Q: The target is a Rikenellaceae protein annotated as "Zn-ribbon-containing, possibly RNA-binding protein and truncated derivatives".

Target sequence: MLMGDLLEEFFKRPYIAAKVAEGKLPDTWREIVGDRAADVTTELRLEKHILYVRIQSSVLRSELFYQREALKEEINRRSGVRLVNAVIIR

Starting antibody Fv, numbered sequentially along each chain: VH: QVQLVQSGAEVKKPGASVKVSCKAFGYTSRFSSMHWVRQAPGQGLEWVGWITIAPGVTKYAQKFQGRVTMTRDTSISTAYMELSRLRSDDTAVYYCARSIHGEFSYEFGVWGQGTMVTVSS VL: DIQMTQSPSSVSASVGDRVTIACRASQDISDNLNWYQQRPGKAPQLLIYAASRLKSGVPSRFSGSGSGTDFTLTINSLQPEDFATYYCQQYDDYPLTFGGGTKLEIK

A: All structures and binding effects here are computed predictions, not measurements.

Q: The starting design has no reliable pose, so no contacts can be assigned. Would heavy-chain E103Q+Y106K with light-chain D92Y help or hurt?

A: Hurt, by prediction. The pose stays unresolved, leaving no contacts to explain why. The starting sequence remains the working design.

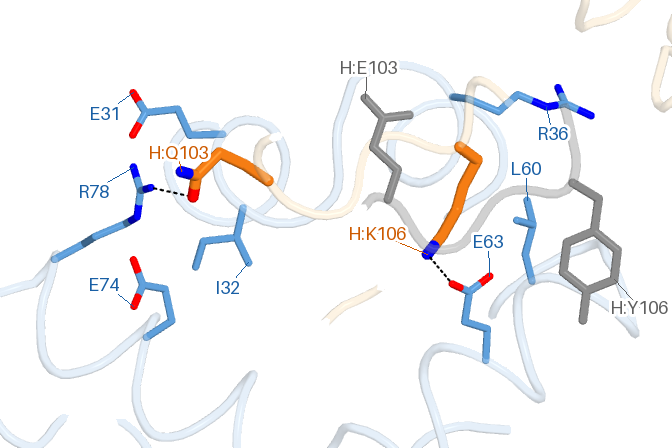
Heavy-chain Y106K+E103Q (old side chains gray, new orange) with target Glu31, Ile32, Arg36 and Glu63 (blue), the old binder overlaid on the new pose. Here and below, any dashes link polar atoms that lie close in one sampled model; the text counts only contacts that most of the models share.

Q: Tighter or looser binding after heavy-chain W50K+V57M with light-chain D31M?

A: Looser, as modelled, again without a dependable pose. These mutations are dropped.

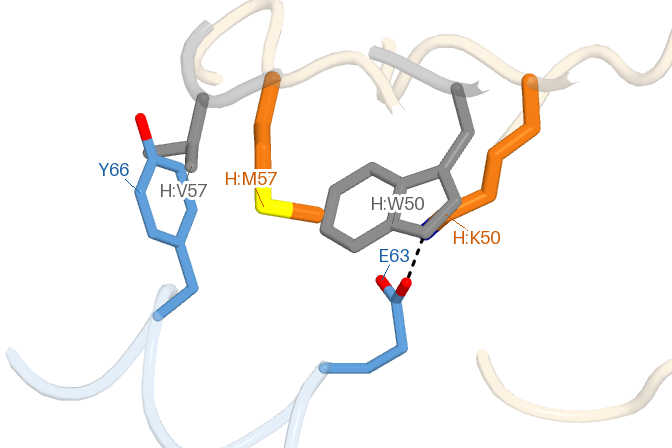
Heavy-chain W50K+V57M with target Glu63 and Tyr66.

Q: Does heavy-chain S33E push affinity up or down?

A: Predicted affinity goes down. The antibody's placement is still uncertain, and the serine stays.

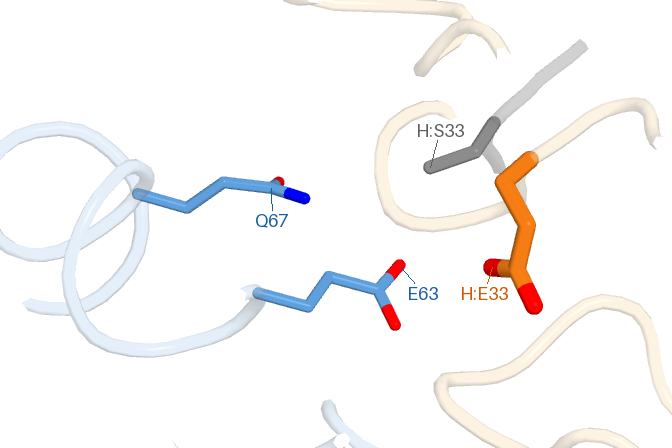
Heavy-chain S33E with target Glu63 and Gln67.

Q: How does heavy-chain T52L change binding?

A: It greatly boosts predicted binding. A defined pose appears, with the leucine against target Glu63 and Gln67. Longer and less polar than threonine, it probably covers the hydrocarbon parts of these helix side chains. T52L enters the working design.

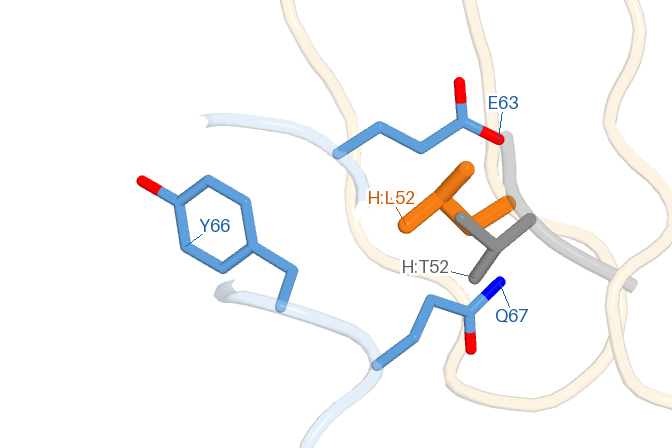
Heavy-chain T52L with target Glu63, Tyr66 and Gln67.

Q: Heavy-chain Gly102 has no lasting contact, heavy-chain Glu103 grazes target Glu63, and light-chain Tyr91 hydrogen-bonds to target Arg36. Heavy-chain G102P+E103S with light-chain Y91V would impair recognition. True?

A: Not true; predicted recognition improves. The serine hydrogen-bonds to the backbone of target Ile32 and rests on Val33, while heavy-chain Tyr106 gains packing against target Glu63. The proline makes no stable contact, and the valine only brushes target Val59. Removing a negative charge near target Glu63 may help, but no mutation is isolated. All three are kept.

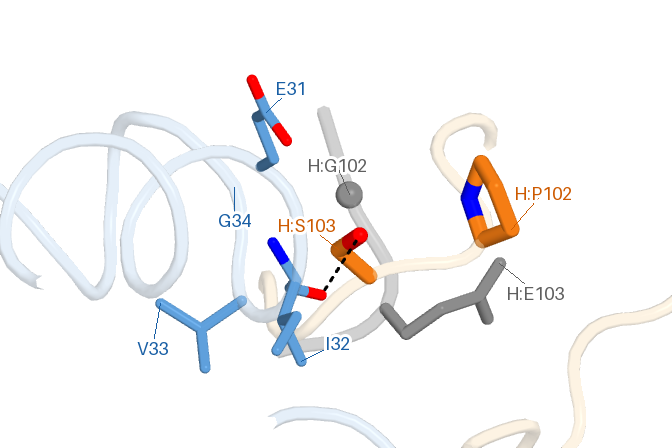
Heavy-chain E103S+G102P with target Glu31, Ile32, Val33 and Gly34.

Q: Heavy-chain Tyr106 lies against target Val59, Leu60 and Glu63, hydrogen-bonding to Glu63 and the Val59 backbone. Would Y106G help or hurt?

A: Neither, really, in the prediction. Glycine loses all those contacts, so they do not explain the result. The working design retains tyrosine.

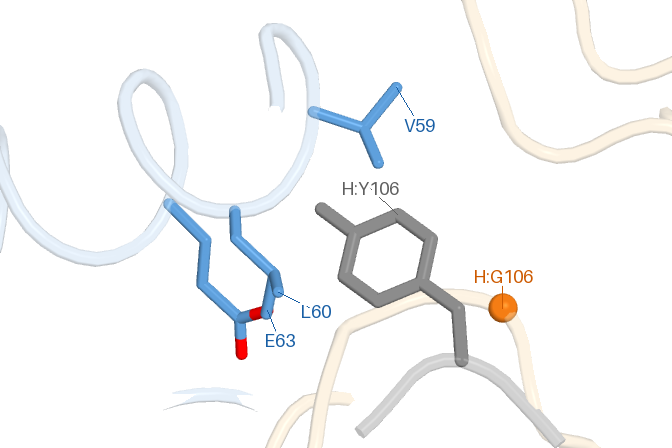
Heavy-chain Y106G with target Val59, Leu60 and Glu63.

Q: Light-chain Asp92 skims target Ser58 and Val59. Light-chain Tyr94 sits on target Val59 and Ser62, hydrogen-bonding to the Val59 backbone. Tighter or looser after light-chain D92W+Y94N with heavy-chain Y106K?

A: Far looser, as computed. The tryptophan meets target Gln56 and Ser57 and forms a backbone hydrogen bond with Val59, but the asparagine hardly reaches Val59 and the lysine holds nothing. Heavy-chain Ser103 loses target Ile32 and Val33, and heavy-chain Phe104 loses target Leu71. These losses may outweigh the gains, and the variant is dropped.

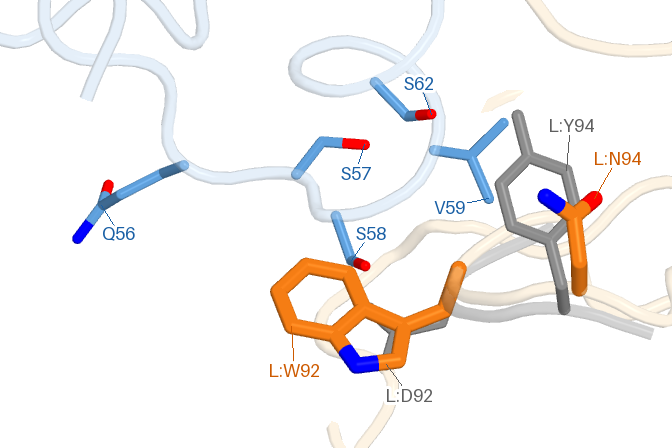
Light-chain D92W+Y94N with target Gln56, Ser57, Val59 and Ser62.

Q: Heavy-chain Arg30 touches target Ala70 and forms salt bridges with Glu73 and Glu74. Heavy-chain Phe31 nestles among target Ile32, Gln67, Ala70, Leu71 and Glu74. Heavy-chain Pro55 meets target Gln67, and heavy-chain Ser103 holds target Ile32 and Val33. Does R30Y+F31L+P55W+S103M move affinity up or down?

A: Sharply down, by prediction, and no reliable pose remains. Giving up salt bridges, a well-surrounded ring and a hydroxyl together is plausibly too much. None is kept.

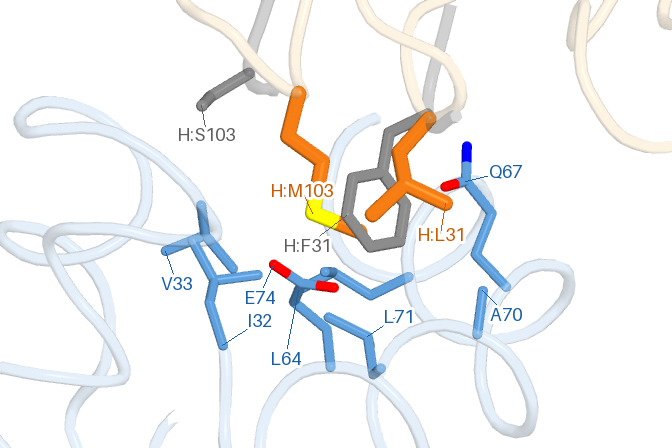
Heavy-chain F31L+S103M with target Ile32, Val33, Gln67 and Leu71.

Q: Heavy-chain Ser105 grazes target Arg36 and Leu60, and light-chain Val91 grazes target Val59. How does heavy-chain F31L+S103D+S105N with light-chain V91Y change binding?

A: It severely erodes modelled binding. The leucine retains target Gln67, Ala70 and Leu71 but not Ile32 or Glu74, and the aspartate moves to target Gly34 and Asp35. The asparagine and tyrosine make only glancing contacts, and light-chain hydrogen bonds to target Ser58 and Val59 disappear. Leucine may be too small to bridge the helices as phenylalanine does, though the cause could be shared. The working design stands.

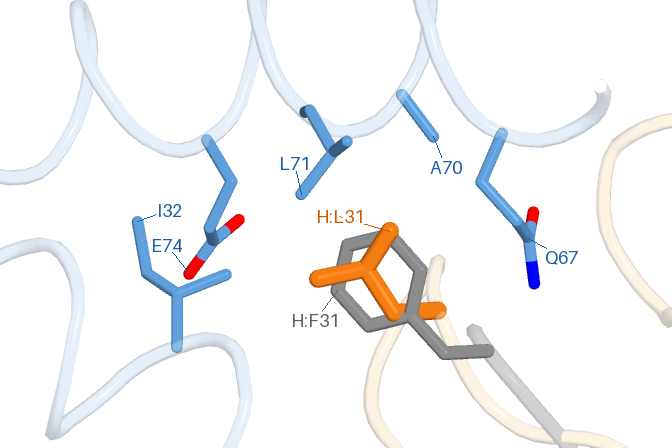
Heavy-chain F31L with target Ile32, Gln67, Ala70, Leu71 and Glu74.

Q: Heavy-chain Phe104 presses against target Val33, Glu63, Leu64, Gln67 and Leu71. Heavy-chain Ser105 makes only its faint contacts, and heavy-chain Phe108 and light-chain Ser30 have none that persist. Heavy-chain F104A+S105L+F108D with light-chain S30D would impair recognition. True?

A: Not true; recognition is predicted to improve. The alanine just brushes target Glu63, and the other new residues make no stable contact. Elsewhere, heavy-chain Trp50 gains target Glu63, and heavy-chain His101 and Pro102 settle on target Val33. The salt bridge to target Glu74, the serine's bond to target Ile32 and the contact of heavy-chain Leu52 with target Gln67 are lost. Removing the bulky ring may let CDR-H3 sit differently, but the contacts do not clearly explain the gain. All four join the working design.

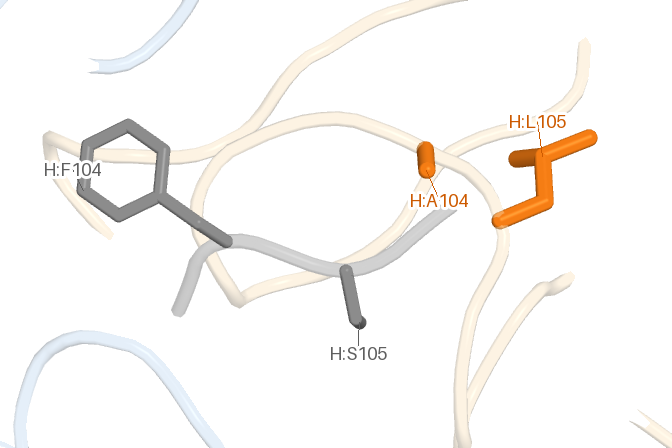
Heavy-chain F104A+S105L, the old binder overlaid on the new pose, with no target residue near enough to draw.

Q: Heavy-chain Tyr106 now rests on target Arg36 and Leu60, and light-chain Ala50 on target Arg36. Light-chain Tyr94 and, faintly, Val91 touch target Val59. Would heavy-chain Y106D with light-chain A50E+V91R+Y94K help or hurt?

A: Hurt badly, as predicted, with no dependable pose left. Charged groups are costly to strip of water, which may make them poor substitutes at these packing positions. They are discarded.

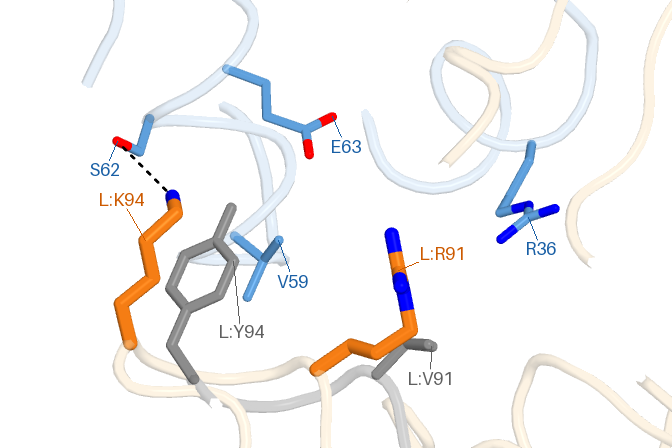
Light-chain Y94K+V91R with target Arg36, Val59, Ser62 and Glu63.

Q: Heavy-chain Phe31 keeps its contacts, heavy-chain Val57 touches target Tyr66, and heavy-chain Ser103 now has a backbone hydrogen bond to target Glu63. Light-chain Asp31 forms a salt bridge with target Arg36. Tighter or looser after heavy-chain F31R+V57Y+S103K with light-chain D31Q?

A: Much looser in the prediction, and the pose becomes uncertain. Arginine probably suits the phenylalanine's largely nonpolar site poorly, and glutamine cannot form the salt bridge. Nothing carries forward.

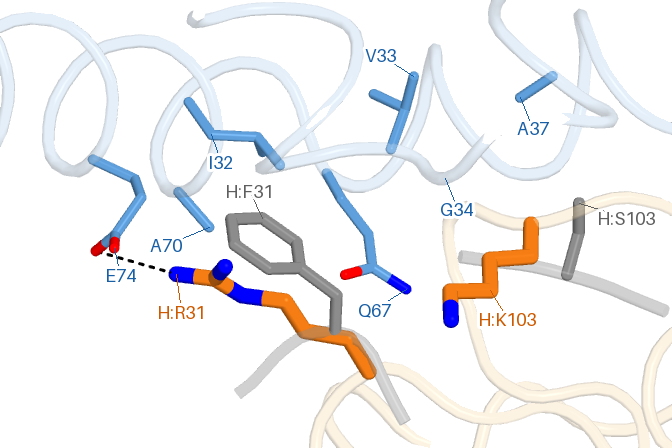
Heavy-chain F31R+S103K with target Ile32, Val33, Gln67 and Glu74.

Q: Light-chain Tyr49, a framework residue, leans on target Arg36 just as light-chain Ala50 does. Does heavy-chain S103V with light-chain Y49E+A50P send affinity up or down?

A: Down, as computed. The valine lies against target Glu63 and Leu64 and the proline retains target Arg36, but the glutamate makes no lasting contact. Heavy-chain Pro102 loses target Val33, and heavy-chain Glu107 loses its hydrogen bond to the target Arg36 backbone. An opposite charge apparently does not replace a ring packed against arginine here. The variant is set aside.

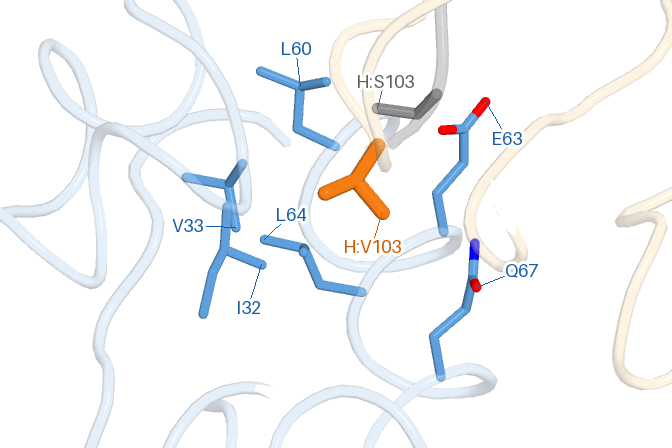
Heavy-chain S103V with target Val33, Glu63 and Leu64.

Q: Heavy-chain Leu52 covers target Glu63 and Tyr66, while heavy-chain Leu105 and light-chain Ser52 have no stable partners. How does heavy-chain L52N+S103D+L105S with light-chain S52D change binding?

A: It greatly weakens predicted binding. The pose shifts: the asparagine hydrogen-bonds to target Gln67 and the Glu63 backbone, heavy-chain Asp103 meets target Gly34 and Asp35, and heavy-chain His101 and Pro102 leave target Val33. New polar contacts seem not to repay the lost nonpolar packing. The working design is unchanged.

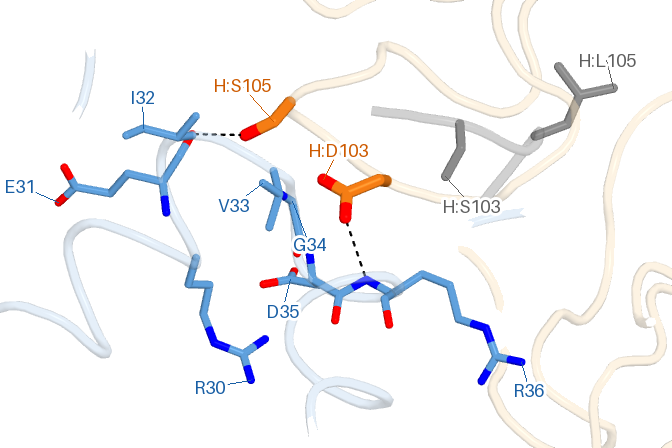
Heavy-chain S103D+L105S with target Val33, Gly34, Asp35 and Arg36, the old binder overlaid on the new pose.

Q: Heavy-chain Arg30 touches target Ala70 and pairs with Glu73. Light-chain Asp92 has a backbone hydrogen bond to target Ser58, and light-chain Tyr94 covers target Val59. Heavy-chain R30S with light-chain D92L+Y94R would impair recognition. True?

A: True, predicted recognition is strongly impaired. The leucine preserves the backbone bond, but the serine merely grazes target Gln67, and the new arginine trades target Val59 for a hydrogen bond to Ser62. The lost salt bridge and ring packing are likely causes. These mutations are dropped.

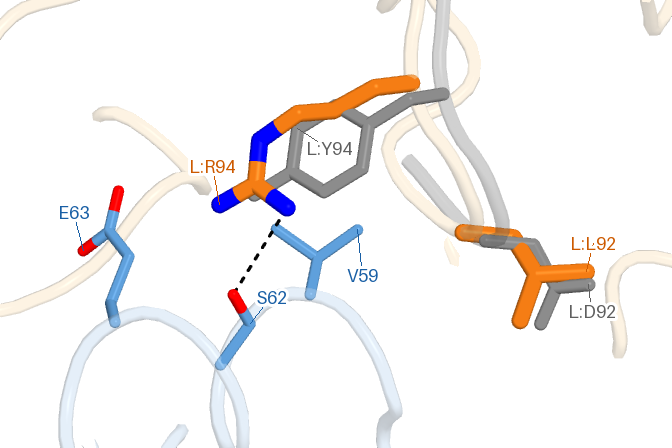
Light-chain Y94R+D92L with target Val59, Ser62 and Glu63.

Q: Which design is best overall?

A: The one carrying heavy-chain T52L+G102P+E103S+F104A+S105L+F108D and light-chain S30D+Y91V. Its predicted binding is far better than the start's, with moderate confidence in the interface.

Its sequence: VH: QVQLVQSGAEVKKPGASVKVSCKAFGYTSRFSSMHWVRQAPGQGLEWVGWILIAPGVTKYAQKFQGRVTMTRDTSISTAYMELSRLRSDDTAVYYCARSIHPSALYEDGVWGQGTMVTVSS VL: DIQMTQSPSSVSASVGDRVTIACRASQDIDDNLNWYQQRPGKAPQLLIYAASRLKSGVPSRFSGSGSGTDFTLTINSLQPEDFATYYCQQVDDYPLTFGGGTKLEIK

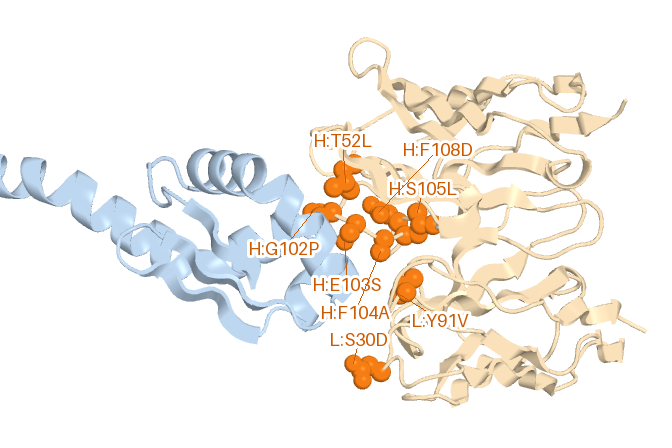
The whole final complex, target pale blue and binder pale orange, with side chains that differ from the start as orange spheres.

Q: What does this target want from a binder?

A: The predictions favor nonpolar packing on its helices, flanked by complementary charges. The clearest case is heavy-chain Leu52, against target Glu63 and Tyr66, the only gain traced to a single mutation. They also favor an aromatic heavy-chain Phe31 spanning target Ile32 and Leu71, a positive heavy-chain Arg30 beside target Glu73, and heavy-chain His101 and Pro102 on target Val33, followed by a small, neutral heavy-chain Ser103.

In the light chain, the favored arrangement puts the Tyr94 ring on target Val59, surrounds target Arg36 with light-chain Asp31, Asn32, Tyr49 and Ala50, and pairs light-chain Arg53 with target Asp39.

The predictions disfavor charges in place of those packing residues, and larger or charged side chains at heavy-chain position 103, although that evidence comes from combined mutations. Extensive contact alone does not make a residue essential: replacing heavy-chain Tyr106 with glycine leaves predicted binding about the same in an earlier design, and the best design does without heavy-chain Phe104.